Q: The target is an ankyrin repeat domain-containing protein from Betaproteobacteria: MISNYMAGHPGKDYGYDRLMEAVYYTPHLVRPMINSEPNLLNCKNYSGETVMHWFVVENDIEIVELLSSCGGMVSDYALAEACGMGHVDMVYLLLGIGVIPDLSFCKTLIKLNSGMPRKTLIKLRRAFNRYGYKLEWPLAGKMQF

The starting minibinder is: MPSEKELEFIFKRALKFFGDEKIKKELTDLFYNNPEFRQFVLDNAHKFPGKIAVKMQKFRESL

Structure prediction before any mutation:
């Protein structure tokens, strides 16, 4: 019983690989490429994730801002991963461009990061509060499974 | 038990402990193409941060 990750496909869409290559090696061409082929923003890897999603997880603010300025967007899943990784500035960015969080899933991924500093958890709660969300969590607890 | 998305997150977090892109690529190949490695990650999903990365490296070296 193999998940779609385990299907053995290199990048699900060839456009994913093309955009990744441009971001790494010819970033000045990213905007013209997307202007010509807007669907590159929607091309996915085997896990069903776009290029912009990848750079959210990598915490590359500059690339995520570039892709957002070209019309890119990410799901609540990418935002939850940024939360779990402790990428506070990325969380501010994604909330600021209008990503609606799944607070339950955000809490789940934060719990999986048992080494998250208490200072980072406080900053995450503050970021959500800034945008009208409450990340309900006991202040005393970072939790493991 | 962690869901497949949670397992993927655990793997991605552990993968960030490596600074060597070649090792990261090898471990990614193992994750997507080796059922024994995926089961190993699943069985160790509740371990301390960093310990699963060390175990992932030891698994790679045992091949």

A: All structures and binding changes here are computed, reflecting predictions of each variant's interface rather than measurements.

Q: What does Glu4→Gln/Phe9→His/Arg38→Tyr do to the binder?

A: Glu4 hydrogen-bonds to target Ser3, Arg38 rests on target Met6, and Phe9, in helix 1, nestles among target Glu81, Gly84, Met85, Leu109 and Leu112. Predicted binding is weaker, with no reliable pose. A smaller, polar histidine probably suits that largely hydrophobic patch poorly, though its effect isn't isolated.

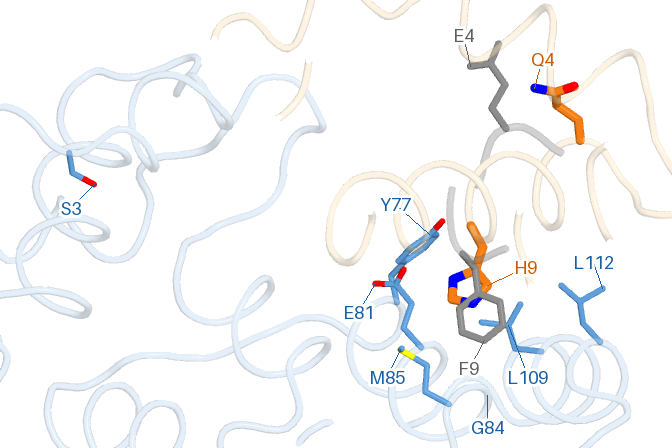
Phe9→His and Glu4→Gln near target Ser3, Met85 and Leu112, with old side chains gray, new ones orange and target residues blue. In every panel, a dashed line is a polar contact in that particular model; only those that persist from model to model count as bonds in the text.

Q: How about Arg38→Lys/Phe48→Tyr?

A: Arg38 meets target Met6 from helix 3, while loop residue Phe48 has no regular partner. Predicted affinity decreases relative to the start. Both mutations are conservative, and the placement is too uncertain to explain the loss.

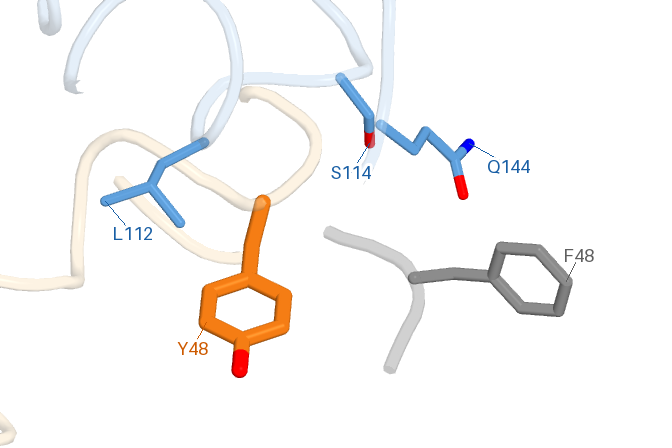
Phe48→Tyr overlaid on the earlier pose, with target Leu112, Ser114 and Gln144.

Q: And Lys5→Ala/Phe31→Leu/Arg38→Tyr?

A: Lys5 lies against target Tyr77 and Phe105; Phe31 and Arg38 both touch target Met6. The combination is predicted to be deleterious. No dependable pose emerges, but alanine may be too short to cover the aromatic rings as lysine does.

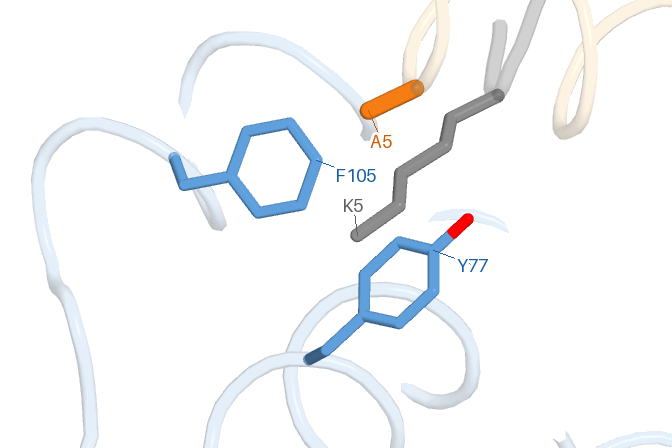
Lys5→Ala beside target Tyr77 and Phe105.

Q: What happens with Glu6→Asp/Phe31→Ala/Tyr32→Phe?

A: Glu6 leans on target Thr108 and Leu112. In helix 2, Phe31 touches target Met6, and Tyr32 touches target Tyr5 and Met6. The modelled interface deteriorates, and its geometry is unclear. All three side chains shrink, which plausibly costs packing.

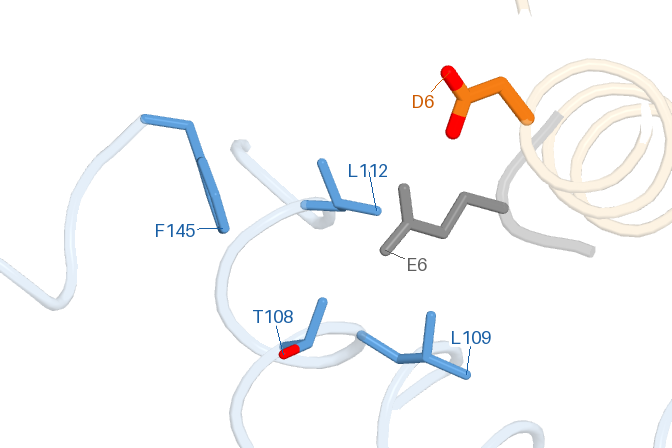
Glu6→Asp with target Thr108, Leu109 and Leu112.

Q: What about Glu8→Val/Asn33→Lys/Arg38→Asp?

A: Glu8 hydrogen-bonds to target Tyr77 but sits near the like charge of target Glu49. Asn33 has no stable contact, and Arg38 touches target Met6. This set is predicted to be neutral and isn't kept. Relief of repulsion might offset lost contacts, but there is no trustworthy pose to check.

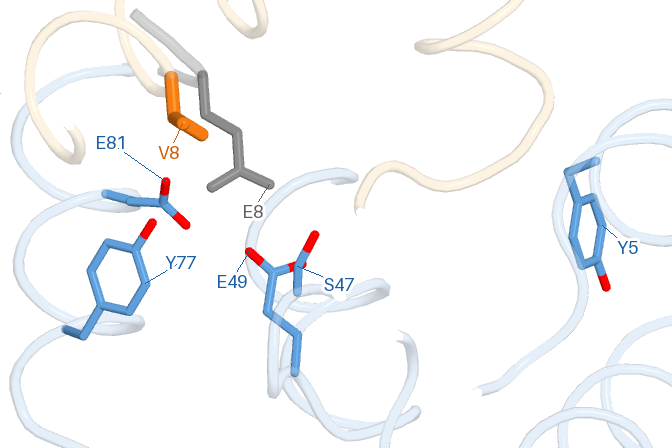
Glu8→Val near target Glu49, Tyr77 and Glu81.

Q: How does Lys5→Glu/Lys16→Met/Asn33→Ser/His46→Glu fare?

A: Lys5 covers target Tyr77 and Phe105, while Lys16 forms a salt bridge with target Glu58 and touches target Met85. The other two lack steady partners. The variant is predicted to bind more weakly, with no settled position. Trading positive charges for negative ones may be unfavorable near the target's glutamates.

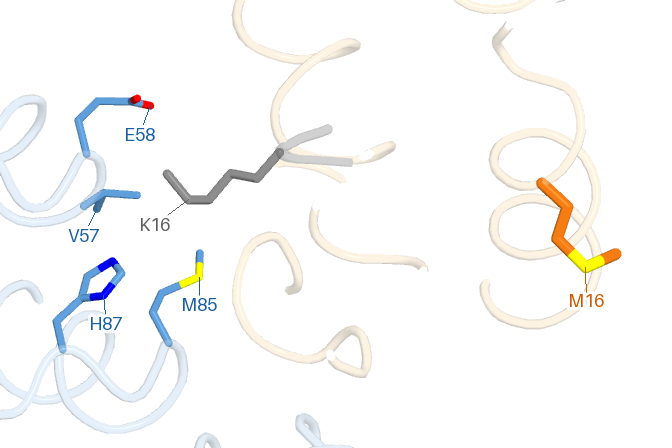
Lys16→Met overlaid on the earlier pose, with target Val57, Glu58 and Met85.

Q: And Lys16→Val/Tyr32→Met/Arg38→Lys/Lys55→Glu?

A: Lys16 pairs with target Glu58, Tyr32 and Arg38 share target Met6, and Lys55, in helix 4, has no consistent contact. Predicted binding is weaker and the pose uncertain. Losing a salt bridge while adding an acid could contribute, but the four effects can't be separated.

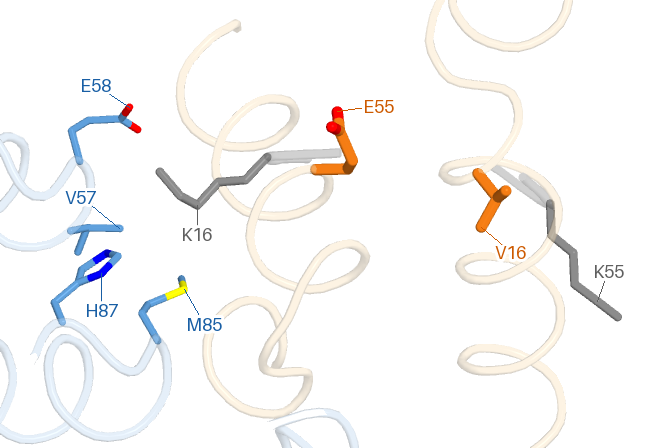
Lys16→Val and Lys55→Glu overlaid on the earlier pose, with target Val57 and Glu58.

Q: What does Lys16→Ser/Arg38→Trp do?

A: Lys16 reaches target Glu58 and Met85, and Arg38 reaches target Met6. Predicted affinity decreases, so the start remains the working design. The arrangement is unresolved; perhaps serine replaces neither lysine's charge nor its packing, or tryptophan is too bulky.

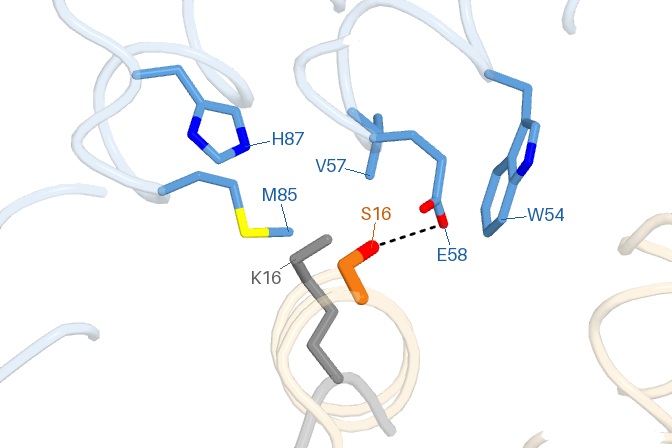
Lys16→Ser with target Val57, Glu58 and Met85.

Q: How about Glu8→Ser/Lys16→Val/Phe48→Tyr?

A: Glu8 bonds to target Tyr77 near target Glu49, Lys16 bridges to target Glu58, and Phe48 lacks a partner. Predicted binding is stronger, and this becomes the working design. The binder takes a different pose: Val16 sits against target Val57, Ser8 grazes target Tyr77, and Tyr48 brushes target Pro10 and Glu49. Less repulsion and a new hydrophobic contact may help. The mutations at 16 and 48 also appear in less favorable variants, so context seems to matter.

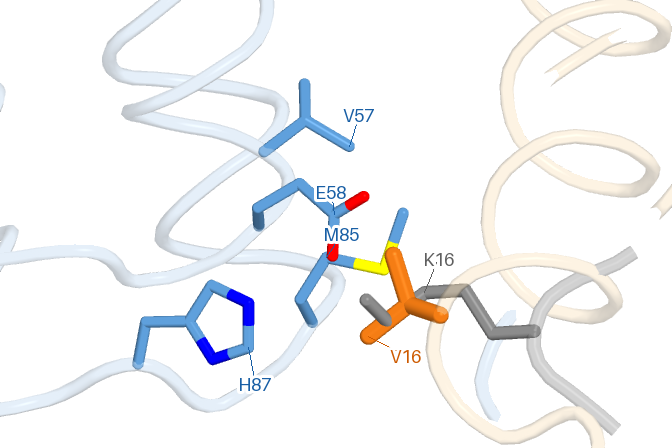
Lys16→Val with target Val57, Glu58 and Met85.

Q: From there, what about Pro2→Leu/Glu4→Asp/Lys55→Arg/Met56→Ile?

A: Of these, only Lys55 now engages the target, through a salt bridge to its Glu58. The modelled interface improves, and all four carry forward. Arg55 retains the bridge, and Leu2 just reaches target Leu112. Arginine's broad charged group may pair better, but the contacts change too little to say.

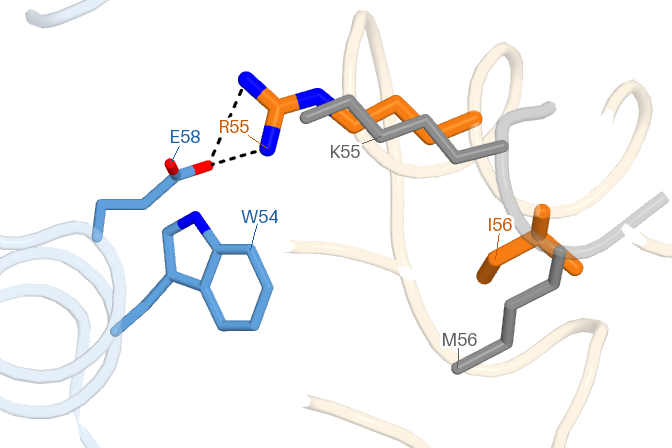
Lys55→Arg and Met56→Ile with target Trp54 and Glu58.

Q: And Phe9→Asp/Lys12→Gly/Pro49→Lys?

A: Phe9 fills the patch around target Met85 and Leu109. Lys12 forms salt bridges with target Glu49 and Glu81, and loop residue Pro49 rests on target Met20. Predicted affinity decreases sharply, leaving no credible pose. Likely causes include putting a charge on a hydrophobic surface, losing the bridges and loosening helix 1 with glycine.

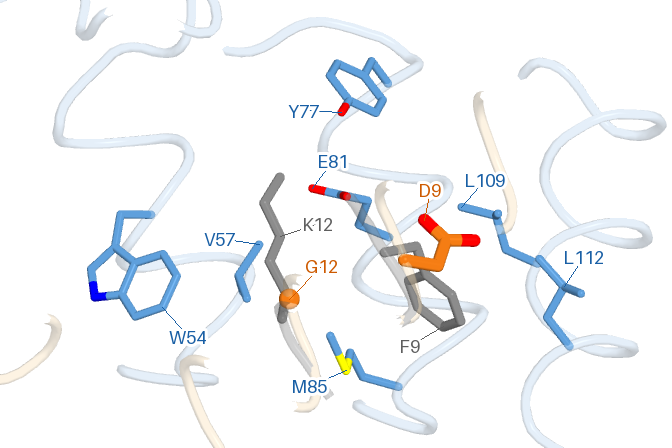
Phe9→Asp and Lys12→Gly overlaid on the earlier pose, with target Glu81, Met85 and Leu109.

Q: What happens with Arg38→Lys/Arg60→Leu?

A: Neither arginine holds a lasting target contact in the working design. The pair is predicted to be beneficial and is kept. The replacements make no steady contacts either, so the interface doesn't explain the gain.

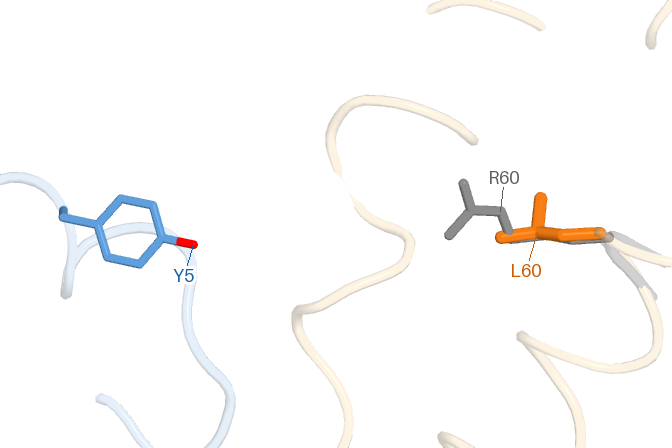
Arg60→Leu with target Tyr5.

Q: How does Lys12→Thr/Arg13→Tyr/Ile52→Val fare?

A: Lys12 bridges target Glu49 and Glu81, Arg13 lies on target Met85 and hydrogen-bonds to target Asn113, and Ile52 touches target Trp54. Predicted binding is much weaker. Tyr13 and Val52 preserve their predecessors' contacts, but Thr12 only packs against target Val57 and Met85. Binder Ile10 trades target Leu112 for Phe145, and binder Leu15 leaves target Trp54. The missing salt bridges are the likeliest cause, though not an isolated one.

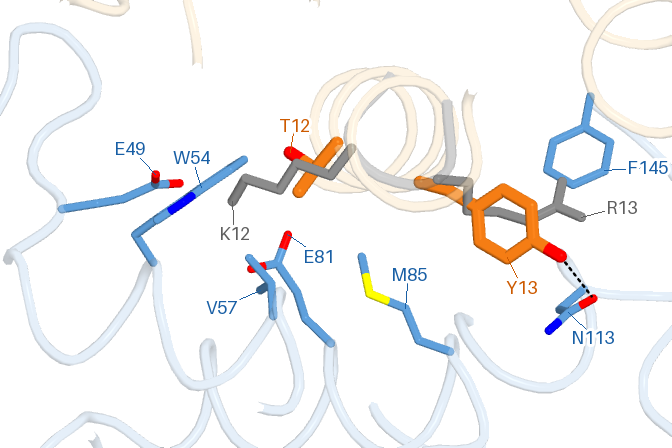
Lys12→Thr and Arg13→Tyr with target Glu49, Glu81, Met85 and Asn113.

Q: What about Val16→Ile/Asn44→Asp/Tyr48→Phe/Arg55→His?

A: Val16 touches target Val57, Asn44 has no regular partner, Tyr48 skims target residues including Glu49 and Trp54, and Arg55 pairs with target Glu58. The modelled interface deteriorates greatly. In a shifted pose, Ile16 spreads across target Trp54, Val57 and Glu58, Asp44 grazes target Tyr5, and Phe48 and His55 disengage. Leaving that Glu58 beside a larger hydrophobic group without its arginine may be costly.

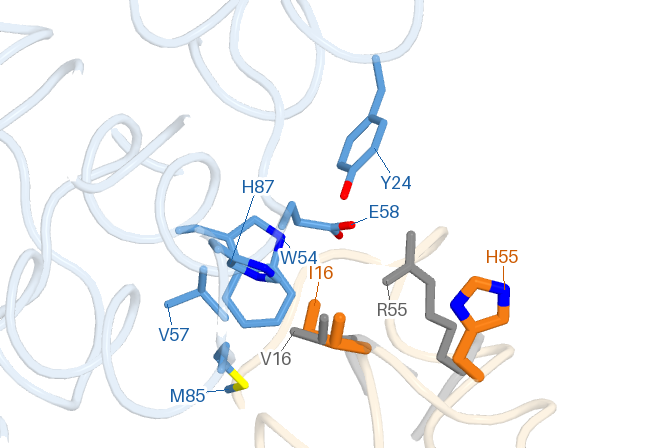
Val16→Ile and Arg55→His with target Trp54, Val57 and Glu58.

Q: And Ala14→Ser/Leu15→Ile/Thr28→Ile/Ile52→Lys?

A: Leu15 and Ile52 both lean on target Trp54; Ala14 and Thr28 have no stable contacts. This variant is predicted to bind more tightly and becomes the working design. As the pose shifts, Ile15 stays on Trp54, joined by binder Lys12 and Pro49, while Lys52 lets go. Binder Phe17, Lys47 and Lys51 lose some packing. Better enclosure of the tryptophan may outweigh those losses.

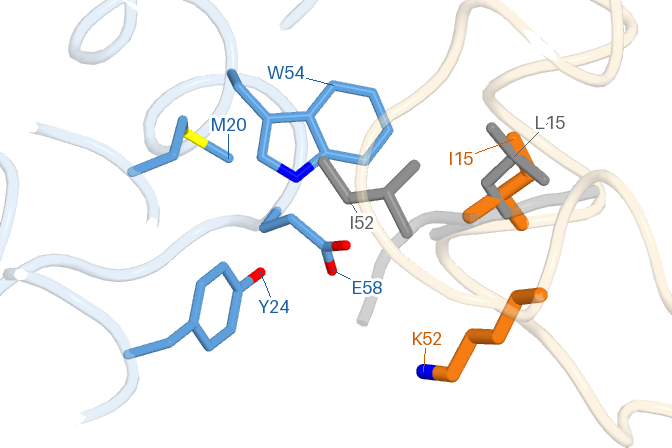
Leu15→Ile and Ile52→Lys with target Met20, Trp54 and Glu58.

Q: What does Phe9→Tyr/Phe17→His/Glu26→Val/Pro49→Leu do?

A: Phe9 occupies its hydrophobic patch, and Pro49 sits against target Met20 and Trp54. Phe17 lightly touches target Met85 and His87, as Glu26 does target Ser114. The set is predicted to be strongly deleterious, with no clear placement. Tyrosine's hydroxyl may not fit the patch, and losing proline could loosen the loop.

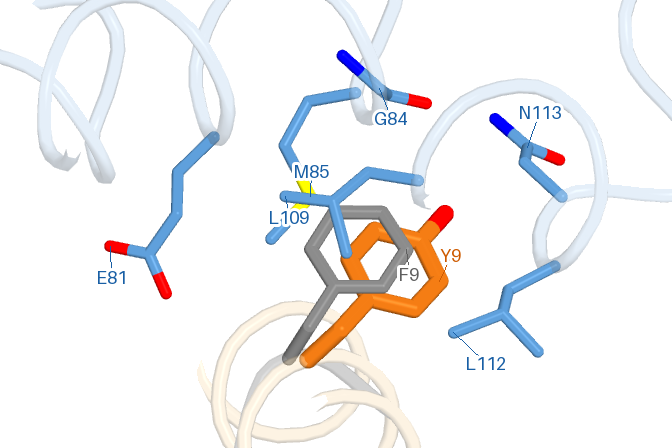
Phe9→Tyr overlaid on the earlier pose, with target Gly84, Met85 and Leu109.

Q: How about Phe17→Tyr/Lys47→Glu/Tyr48→Arg?

A: Tyr48 now rests on target Trp54, while Phe17 brushes target Met85 and His87, and Lys47 brushes target Pro10. Predicted affinity decreases steeply. Tyr17 changes little and Glu47 hydrogen-bonds to target Asn45, but the pose moves, and both Arg48 and binder Pro49 come off Trp54. The new bond apparently cannot replace the loop's packing on that ring.

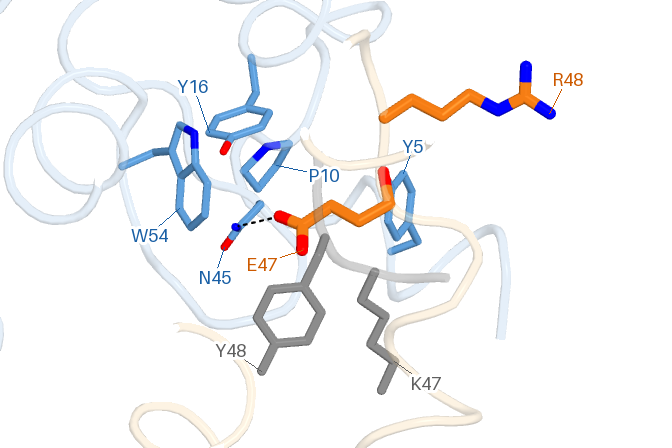
Lys47→Glu and Tyr48→Arg with target Tyr16, Asn45 and Trp54.

Q: And Val16→Arg/Pro49→Lys/Lys51→Glu?

A: Val16 contacts target Val57 and Met85, Pro49 contacts target Met20 and Trp54, and Lys51 skims the target's N-terminus. The variant is predicted to bind far more weakly. The binder shifts: its Arg16 and Lys52 form salt bridges with target Glu58, Lys49 moves to target Tyr5, and Glu51 has no partner. Although Lys52 reaches target Trp54, binder positions 12, 15 and 49 leave it, which probably costs more than the bridges provide.

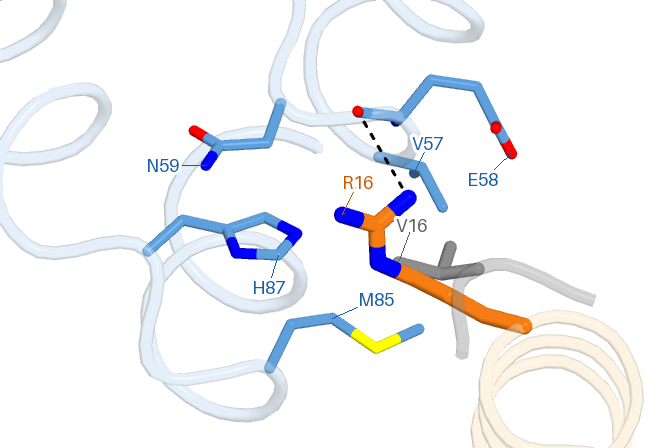
Val16→Arg with target Val57, Glu58 and His87.

Q: Which design is best overall?

A: The working design, with far stronger predicted binding than the start and a confidently modelled interface. It carries Pro2→Leu/Glu4→Asp/Glu8→Ser/Ala14→Ser/Leu15→Ile/Lys16→Val/Thr28→Ile/Arg38→Lys/Phe48→Tyr/Ile52→Lys/Lys55→Arg/Met56→Ile/Arg60→Leu.

Its sequence is: MLSDKELSFIFKRSIVFFGDEKIKKELIDLFYNNPEFKQFVLDNAHKYPGKKAVRIQKFLESL

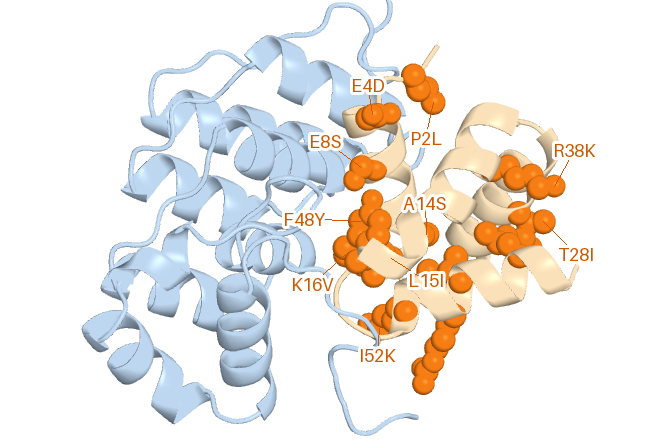
The whole final complex, with the target pale blue, the binder pale orange and side chains that differ from the start as orange spheres.

Q: What does this target want from a binder?

A: The predictions favor an interface carried mainly by helix 1, with Phe9 on the target's Met85, Leu109 and Leu112 patch and a positive Lys12 between target Glu49 and Glu81. Long side chains flank them: Lys5 on target Tyr77 and Phe105, Glu6 and Ile10 on target Leu112, and Arg13 hydrogen-bonding to target Asn113.

They also favor hydrophobic or aromatic cover for target Trp54 from Ile15, Tyr48 and Pro49, a compact Val16 against target Val57, and probably an uncharged residue at binder position 8. Since the mutations come in groups, these individual roles are inferences. The changes that look best avoided are polar groups at binder position 9, losing the charge at 12, and exchanging the packing at 16, 48 and 49 for charged side chains, even when new salt bridges appear.